# Reading a nanobody interface with an HMA domain, variant by variant

The surface covered by this nanobody centred on the end of a helix and the loop that follows it, with a neighbouring hydrophobic patch, in an HMA domain-containing protein from Prevotellaceae.

Target sequence: MEKKIFKVNGMACDHCKAKVERTLSCLKGVDSAEVDLANHTVAVTYDEELIKPTNLKKAVDEAGYEFQV

Starting nanobody: QVQLVESGGGLVQAGGSLRLSCAASRYISSNPGMAWFRRAPGKEREFVAAIWGRRGSTYYADSVKGRFTISRDHAKNTVSLQMNSLRPEDTAVYYCAILSYKLYLDRFGEYDYWGQGTRVTVSA

Structure prediction before any mutation:
């Protein structure tokens, strides 16, 4: 398991926080995701053997945000 | 190939409990996602719960969170769903499924193997 903090642009409200957290939590390999709206970040705990930061980015970008690896 | 056989369905009164089991026909050597989906009469399949990884990380649909518990027994190659505080809206055919290579736990179209289903009926 790795825990890393990633920048995510375009999150403005609690709706955005919930959507990003849900998007990441439904991925096999993601254990938890916690958005910090004030800092425009998400802390992700994930299994690096199953999922990579590029996979996280793809999912969050498809949800309408900009996930920075 | 993997064959999945569900069991434990039945008729139960609202507020009651049931435990579903799903046995795989052979050991799964990869680290798959194992999940339960359900289909109510006249509706499409919906995600219920999944378990993945060596430590047994879980993910639940909001509608069942806190009432249902997914668990796994690697030695017996089984996954179980403990369903508590059952409601009439939980009435459905429950399906066991395996996600081998894809990532989205809640997308039924990404799952590789499916059981035939076990019926759960919750009466008022």
């Amino acid at each position: 398991m790795e825990k890393k903090i990633f920048k995510v642009n375009g999150m403005a409200c609690d709706h955005c926080k919930a959507k990003v957290e849900r998007t990441l939590s439904c991925l096999k390999g993601v254990d938890s995701a916690e958005v910090d709206l004030a800092n425009h970040t998400v802390a992700v705990t994930y299994d690096e053997e199953l999922i990579k930061p590029t996979n996280l980015k793809k999912a969050v970008d498809e949800a309408g945000y900009e996930f920075q690896v | 190939q993997v064959q999945l056989v569900e069991s434990g369905g039945g008729l139960v009164q609202a507020g009651g409990s049931l435990r579903l089991s799903c046995a795989a026909s052979r050991y799964i050597s990869s680290n798959p996602g194992m999940a339960w989906f359900r289909r109510a009469p006249g509706k499409e399949r919906e995600f219920v719960a999944a378990i993945w990884g060596r430590r047994g990380s879980t993910y639940y649909a909001d509608s069942v969170k806190g009432r249902f518990t997914i668990s796994r027994d690697h030695a017996k190659n089984t996954v179980s769903l403990q369903m508590n505080s059952l409601r009439p809206e939980d009435t459905a055919v429950y399906y066991c499924a395996i996600l081998s290579y894809k990532l989205y736990l809640d997308r039924f179209g990404e799952y590789d193997y499916w059981g035939q289903g076990t019926r759960v009926t919750v009466s008022a």

Initially, binder L103 and L105 in CDR3 formed backbone-to-backbone hydrogen bonds with target K28 and C26, respectively. In CDR2, W52 covered target residues 28–31, M1 and L50.

All structures and effects were computed, not measured, with each outcome drawn from a comparison of predicted interfaces. Each variant was built on and compared with the baseline, the best design up to that point.

## 1. R55Y and Y59E

With R55Y and Y59E, the binder was predicted to grip the target far worse. In CDR2, R55 had only grazed target M1, while Y59 had rested against target S25 and C26. The variant could not be placed reliably. Trading a packed ring for a charge may have been the greater cost, but neither mutation was tested alone.

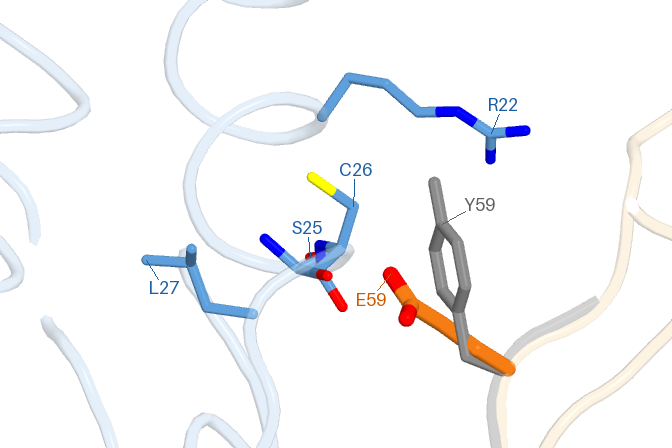
Y59E overlaid on the baseline pose, with the old side chain gray, the new one orange and target R22, S25, C26 and L27 blue. Here and below, any dashes link polar atoms that lie close in one sampled model; the text goes by what most predictions agree on, which may be fewer bonds.

## 2. Y104T

The binder bearing Y104T was expected to stick far worse than the baseline. This CDR3 tyrosine had covered target C26 and L27, and without it no dependable binding pose emerged. Threonine keeps a hydroxyl but probably lacked the ring's reach and surface.

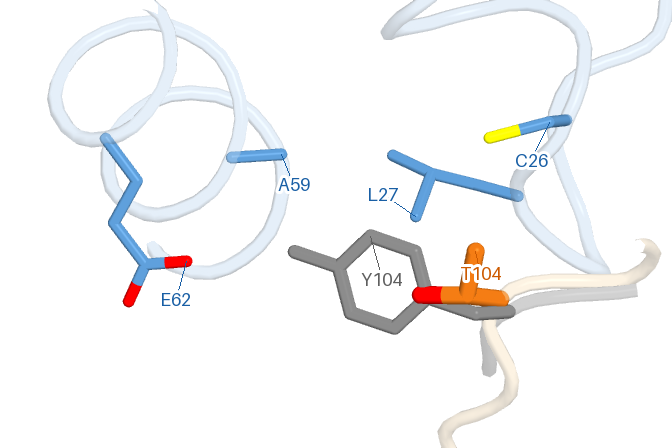
Y104T overlaid on the baseline pose, beside target C26, L27, A59 and E62.

## 3. P32A

Assessed for binding, the P32A variant was predicted to hold more strongly, and it became the baseline. This CDR1 position only brushed target K28 before and after, but binder K102 gained a backbone hydrogen bond to that lysine. Removing proline's rigid ring may have let the neighbouring loops settle differently.

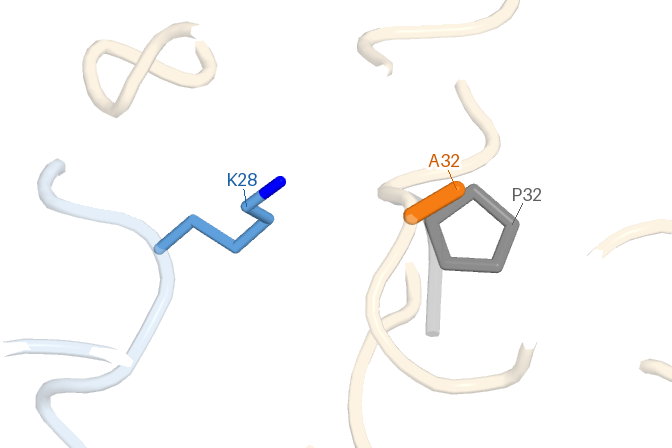
P32A beside target K28.

## 4. G33A and Y101S

The computed effect of G33A with Y101S was favorable, and both were carried forward. In CDR1, A33 pressed against target K28, which glycine had scarcely reached. CDR3 position 101 remained marginal to that lysine, and binder L99 lost its backbone hydrogen bond to it. The added methyl plausibly filled a small gap, although the gain belonged to the pair.

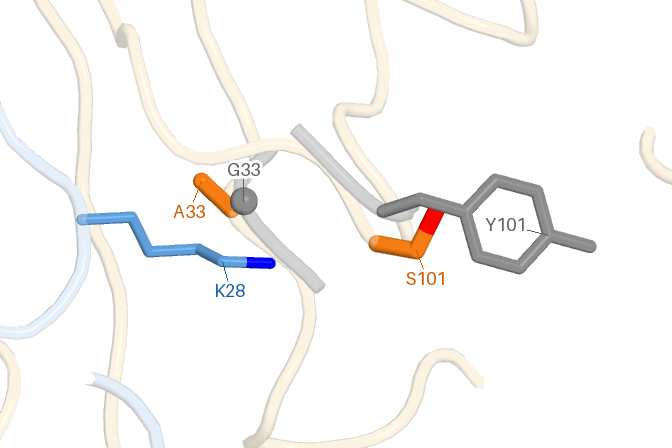
G33A and Y101S beside target K28.

## 5. Y59Q and L105Y

With Y59Q and L105Y, the modelled grip was far weaker. Binder Y59 had lain against target S25 and C26, and binder L105 against target C26, L27 and K28. No trustworthy pose remained. Tyrosine may have been too bulky for leucine's place, though glutamine could also have contributed.

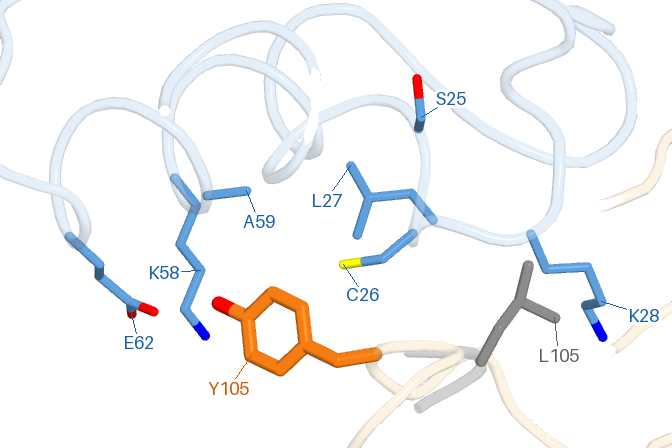
L105Y overlaid on the baseline pose, near target S25–K28, K58, A59 and E62.

## 6. A32S and L105S

The binder bearing A32S and L105S was predicted to stick far worse than the baseline. Its position on the target became uncertain. Binder A32 had made little contact, so the likelier cause was the loss of L105's nonpolar bulk over target C26–K28, which a small polar serine would struggle to replace.

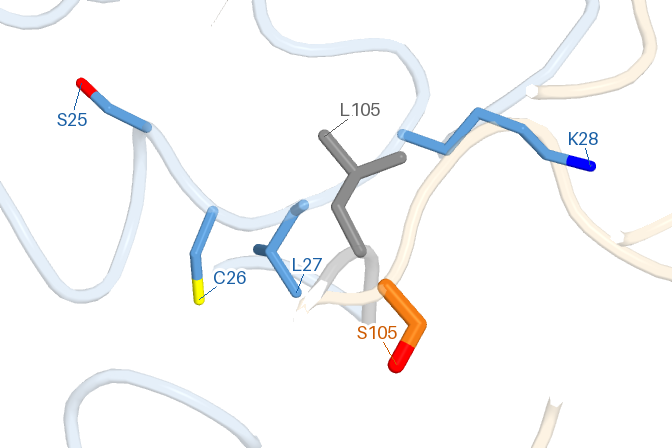
L105S overlaid on the baseline pose, near target S25, C26, L27 and K28.

## 7. Y59W

For the Y59W variant, predicted binding was weaker than the baseline's. Tryptophan met target S25 and C26 as tyrosine had, but binder W52 lost its packing against target M1. The larger ring may have nudged CDR2 while finding no new partner.

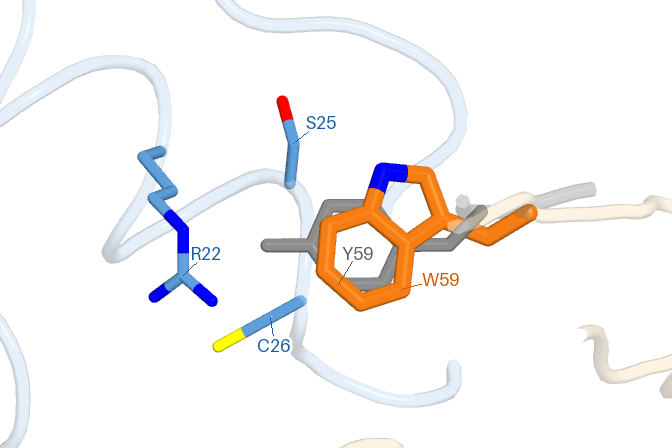
Y59W beside target R22, S25 and C26.

## 8. L103F and Y104E

The computed effect of L103F with Y104E was strongly unfavorable. In the baseline CDR3, L103 had nestled against target I51 and N55, and Y104 against target L27 and A59. The variant had no reliable pose. Enlarging one side chain and charging the other probably suited this largely nonpolar patch poorly.

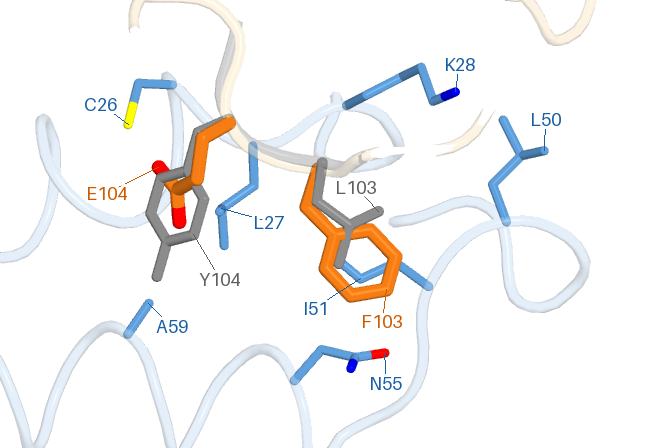
L103F and Y104E overlaid on the baseline pose, among target residues including L27, I51, N55 and A59.

## 9. Y59V and D106L

With Y59V and D106L, the binder was predicted to grip better, and this became the baseline. Binder V59 only skimmed target R22, S25 and C26, while L106 in CDR3 kept aspartate's contact with target C26. Binder Y104 gained a hydrogen bond and R107 a salt bridge, both to target E62, although binder R55 lost its packing against target M1.

Leucine is a more natural neighbour for cysteine than aspartate is, and the smaller valine may have allowed a shift. Their contributions were not separated.

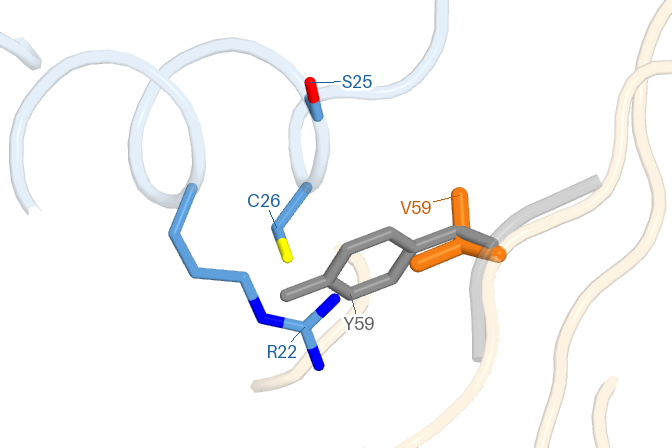
Y59V beside target R22, S25 and C26.

## 10. Y104D

The binder bearing Y104D was expected to stick far worse than the baseline. Tyrosine had contacted target L27 and A59 and hydrogen-bonded to target E62, whereas aspartate yielded no convincing pose. Losing the ring was probably costly, as with threonine, and a negative charge near target E62 may have added repulsion.

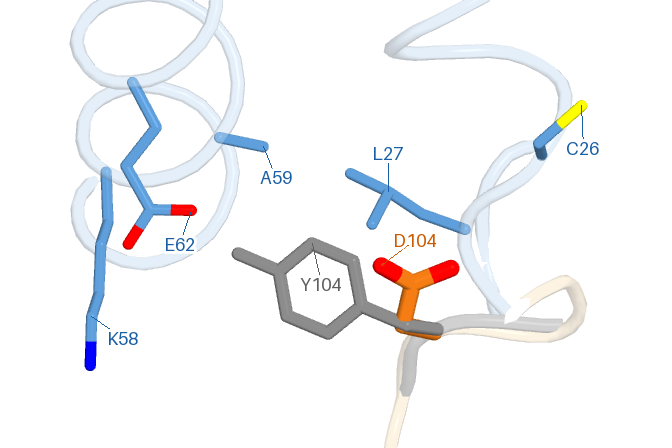
Y104D overlaid on the baseline pose, near target C26, L27, K58, A59 and E62.

## 11. N31W and S57H

The variant with N31W and S57H was computed to bind far less strongly. Yet W31 in CDR1 kept the backbone hydrogen bond to target K28 and the contact with target L50. In CDR2, H57 kept serine's hydrogen bond to target D31 and added packing there. These contacts did not explain the drop.

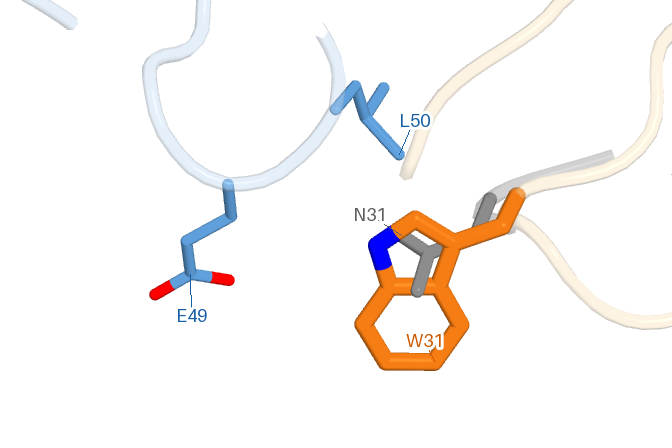
N31W beside target E49 and L50.

## 12. A33V and K102S

The predicted effect of A33V with K102S was strongly unfavorable. Binder V33 still leaned on target K28, but CDR3 positions 100 and 102 lost their backbone hydrogen bonds to it, and binder Y104 lost its bond to target E62. Backbone bonds depend on loop shape, which either mutation might have disturbed.

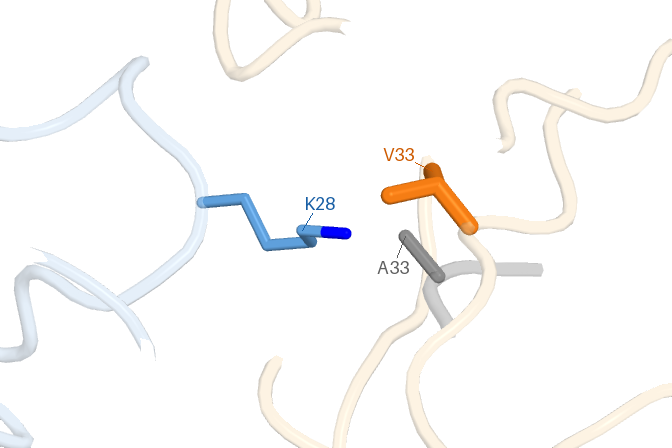
A33V beside target K28.

## 13. S29D

With S29D, the modelled grip was about the same, and the baseline was retained. Neither side chain at this CDR1 position made lasting contact with the target, which probably explains why the added charge mattered little.

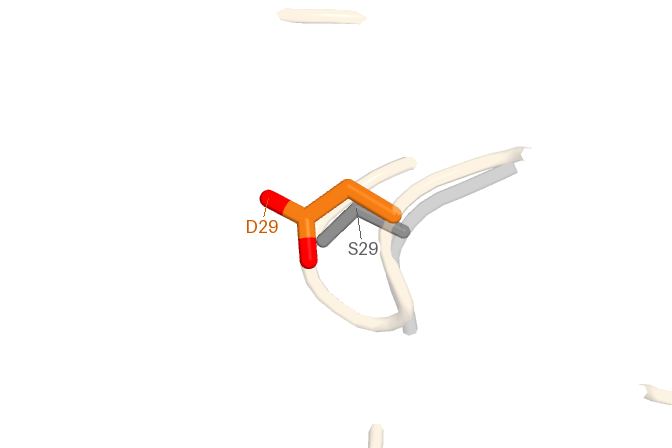
S29D, with no target residue close enough to be drawn.

## 14. V59G and S101D

The binder bearing V59G and S101D was predicted to stick far worse than the baseline. Binder V59 had only grazed the target helix, and S101 target K28, yet the variant could not be placed with confidence. Such light contacts offered little explanation, though glycine might have loosened the strand that carries it.

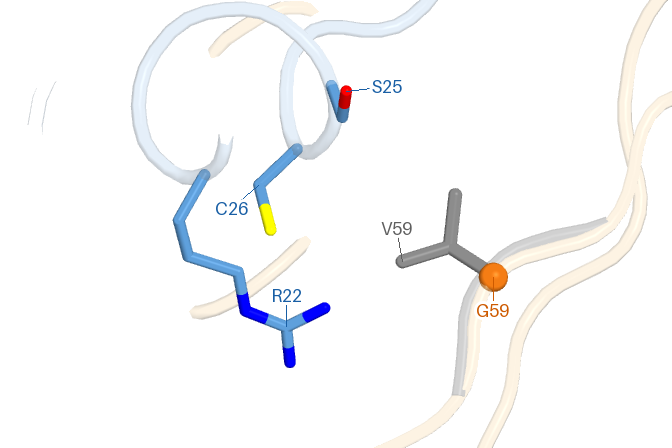
V59G overlaid on the baseline pose, near target R22, S25 and C26.

## 15. S57D and R107H

For the variant with S57D and R107H, computed binding was weaker than the baseline's. Binder position 57 exchanged a hydrogen bond to target D31 for a negative charge close to that acid. Binder H107, shorter than arginine and usually neutral, lost the salt bridge to target E62. Both mutations plausibly worsened the electrostatic match.

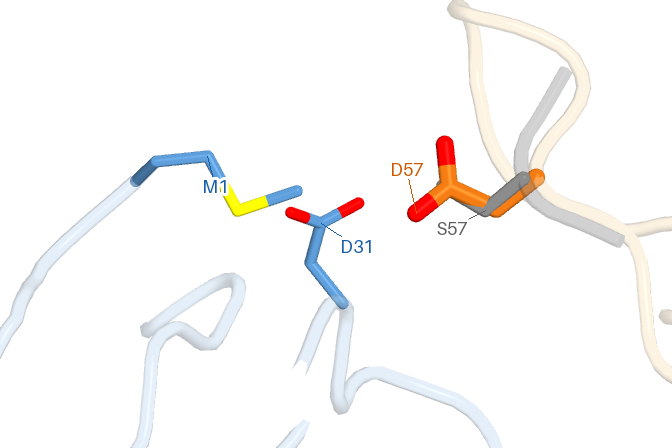
S57D beside target M1 and D31.

## 16. Y104L and L105E

The modelled effect of Y104L with L105E was strongly unfavorable. No dependable pose was found. Leucine cannot reproduce tyrosine's hydrogen bond to target E62, and glutamate would bring a charge to where binder L105 had covered target C26–K28. Either could have undermined the CDR3 fit.

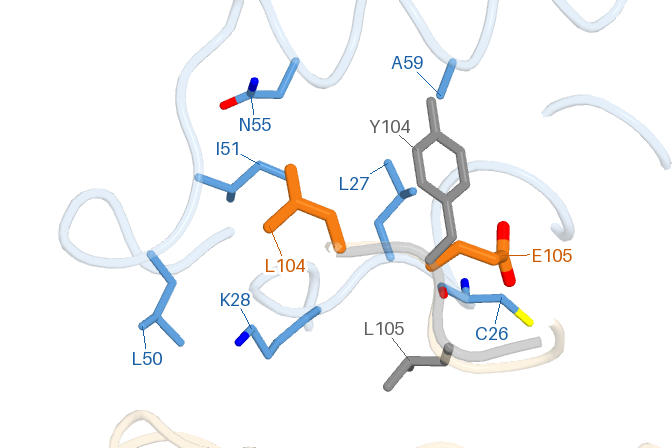
Y104L and L105E with target C26–K28, L50, I51, N55 and A59.

## 17. L103S and L105Q

With L103S and L105Q, the binder was predicted to grip worse. Both polar replacements made only glancing contacts and lost the leucines' backbone pairing with target K28 and C26. Binder N31, S100 and K102 also lost their backbone hydrogen bonds to target K28.

Binder V59 now packed against target C26 and binder L99 against target K28, while binder D62 formed a salt bridge with target R22. The interface appeared to have shifted without recovering what it lost.

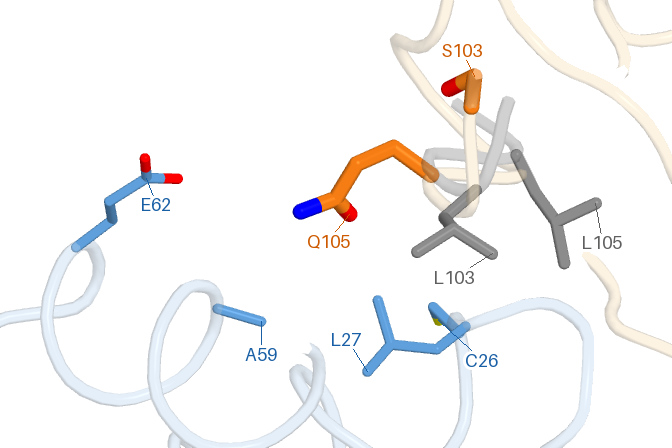
L105Q and L103S, with the baseline binder overlaid on the new pose, near target C26, L27, A59 and E62.

## 18. N31Y and A33R

The binder bearing N31Y and A33R was expected to stick far worse than the baseline. In CDR1, N31 had contacted target K28 and L50, and A33 had sat against target K28. The variant lacked a reliable pose. Arginine may have crowded and repelled that lysine, although the bulky tyrosine could share the blame.

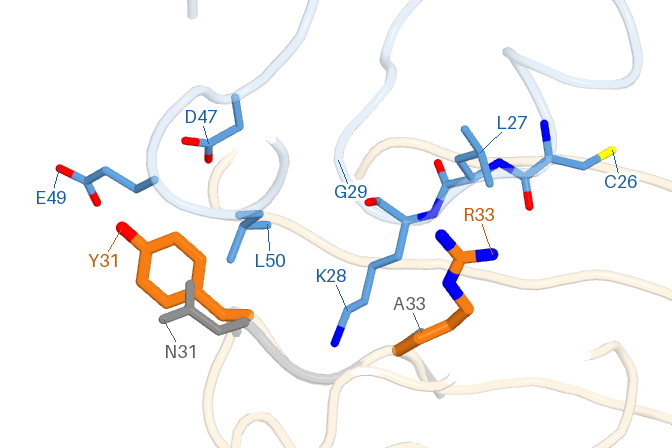
N31Y and A33R overlaid on the baseline pose, near target C26–G29, D47, E49 and L50.

## The resulting design and the target's preferences

The best design was variant 9, carrying P32A, G33A, Y59V, Y101S and D106L. It was predicted to bind far better than the start, with a confidently modelled interface.

Final sequence: QVQLVESGGGLVQAGGSLRLSCAASRYISSNAAMAWFRRAPGKEREFVAAIWGRRGSTVYADSVKGRFTISRDHAKNTVSLQMNSLRPEDTAVYYCAILSSKLYLLRFGEYDYWGQGTRVTVSA

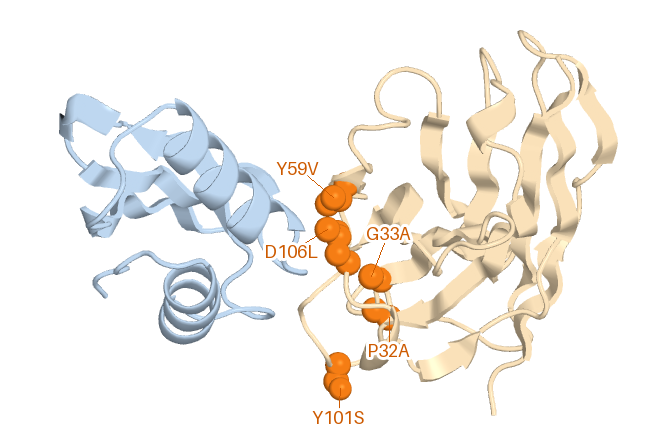
The final complex, with the target pale blue, the binder pale orange and side chains that differ from the start as orange spheres.

The predictions favor a binder that surrounds target C26–K28. Binder positions 31, 100, 102 and 103 make backbone hydrogen bonds to target K28, and position 105 pairs with the backbone of target C26. The preferred CDR3 core is leucine at 103 and 105 around tyrosine at 104, whose ring covers target L27 and A59 and which also hydrogen-bonds to target E62. The evidence is firmest for Y104, since the leucines were changed only in paired mutations. Binder W52 supplies broad packing but was never varied.

Around that core, the predictions favor alanine at binder position 32 and the pairs A33 with S101 and V59 with L106. They also favor suitable partners for the target's acids: binder S57 for target D31, and binder R107 for target E62.

They argue against acidic side chains facing those acids, polar replacements for the core leucines, and tryptophan at binder position 59. Added bulk at binder positions 31 and 33 also looks risky, though that inference rests on paired mutations.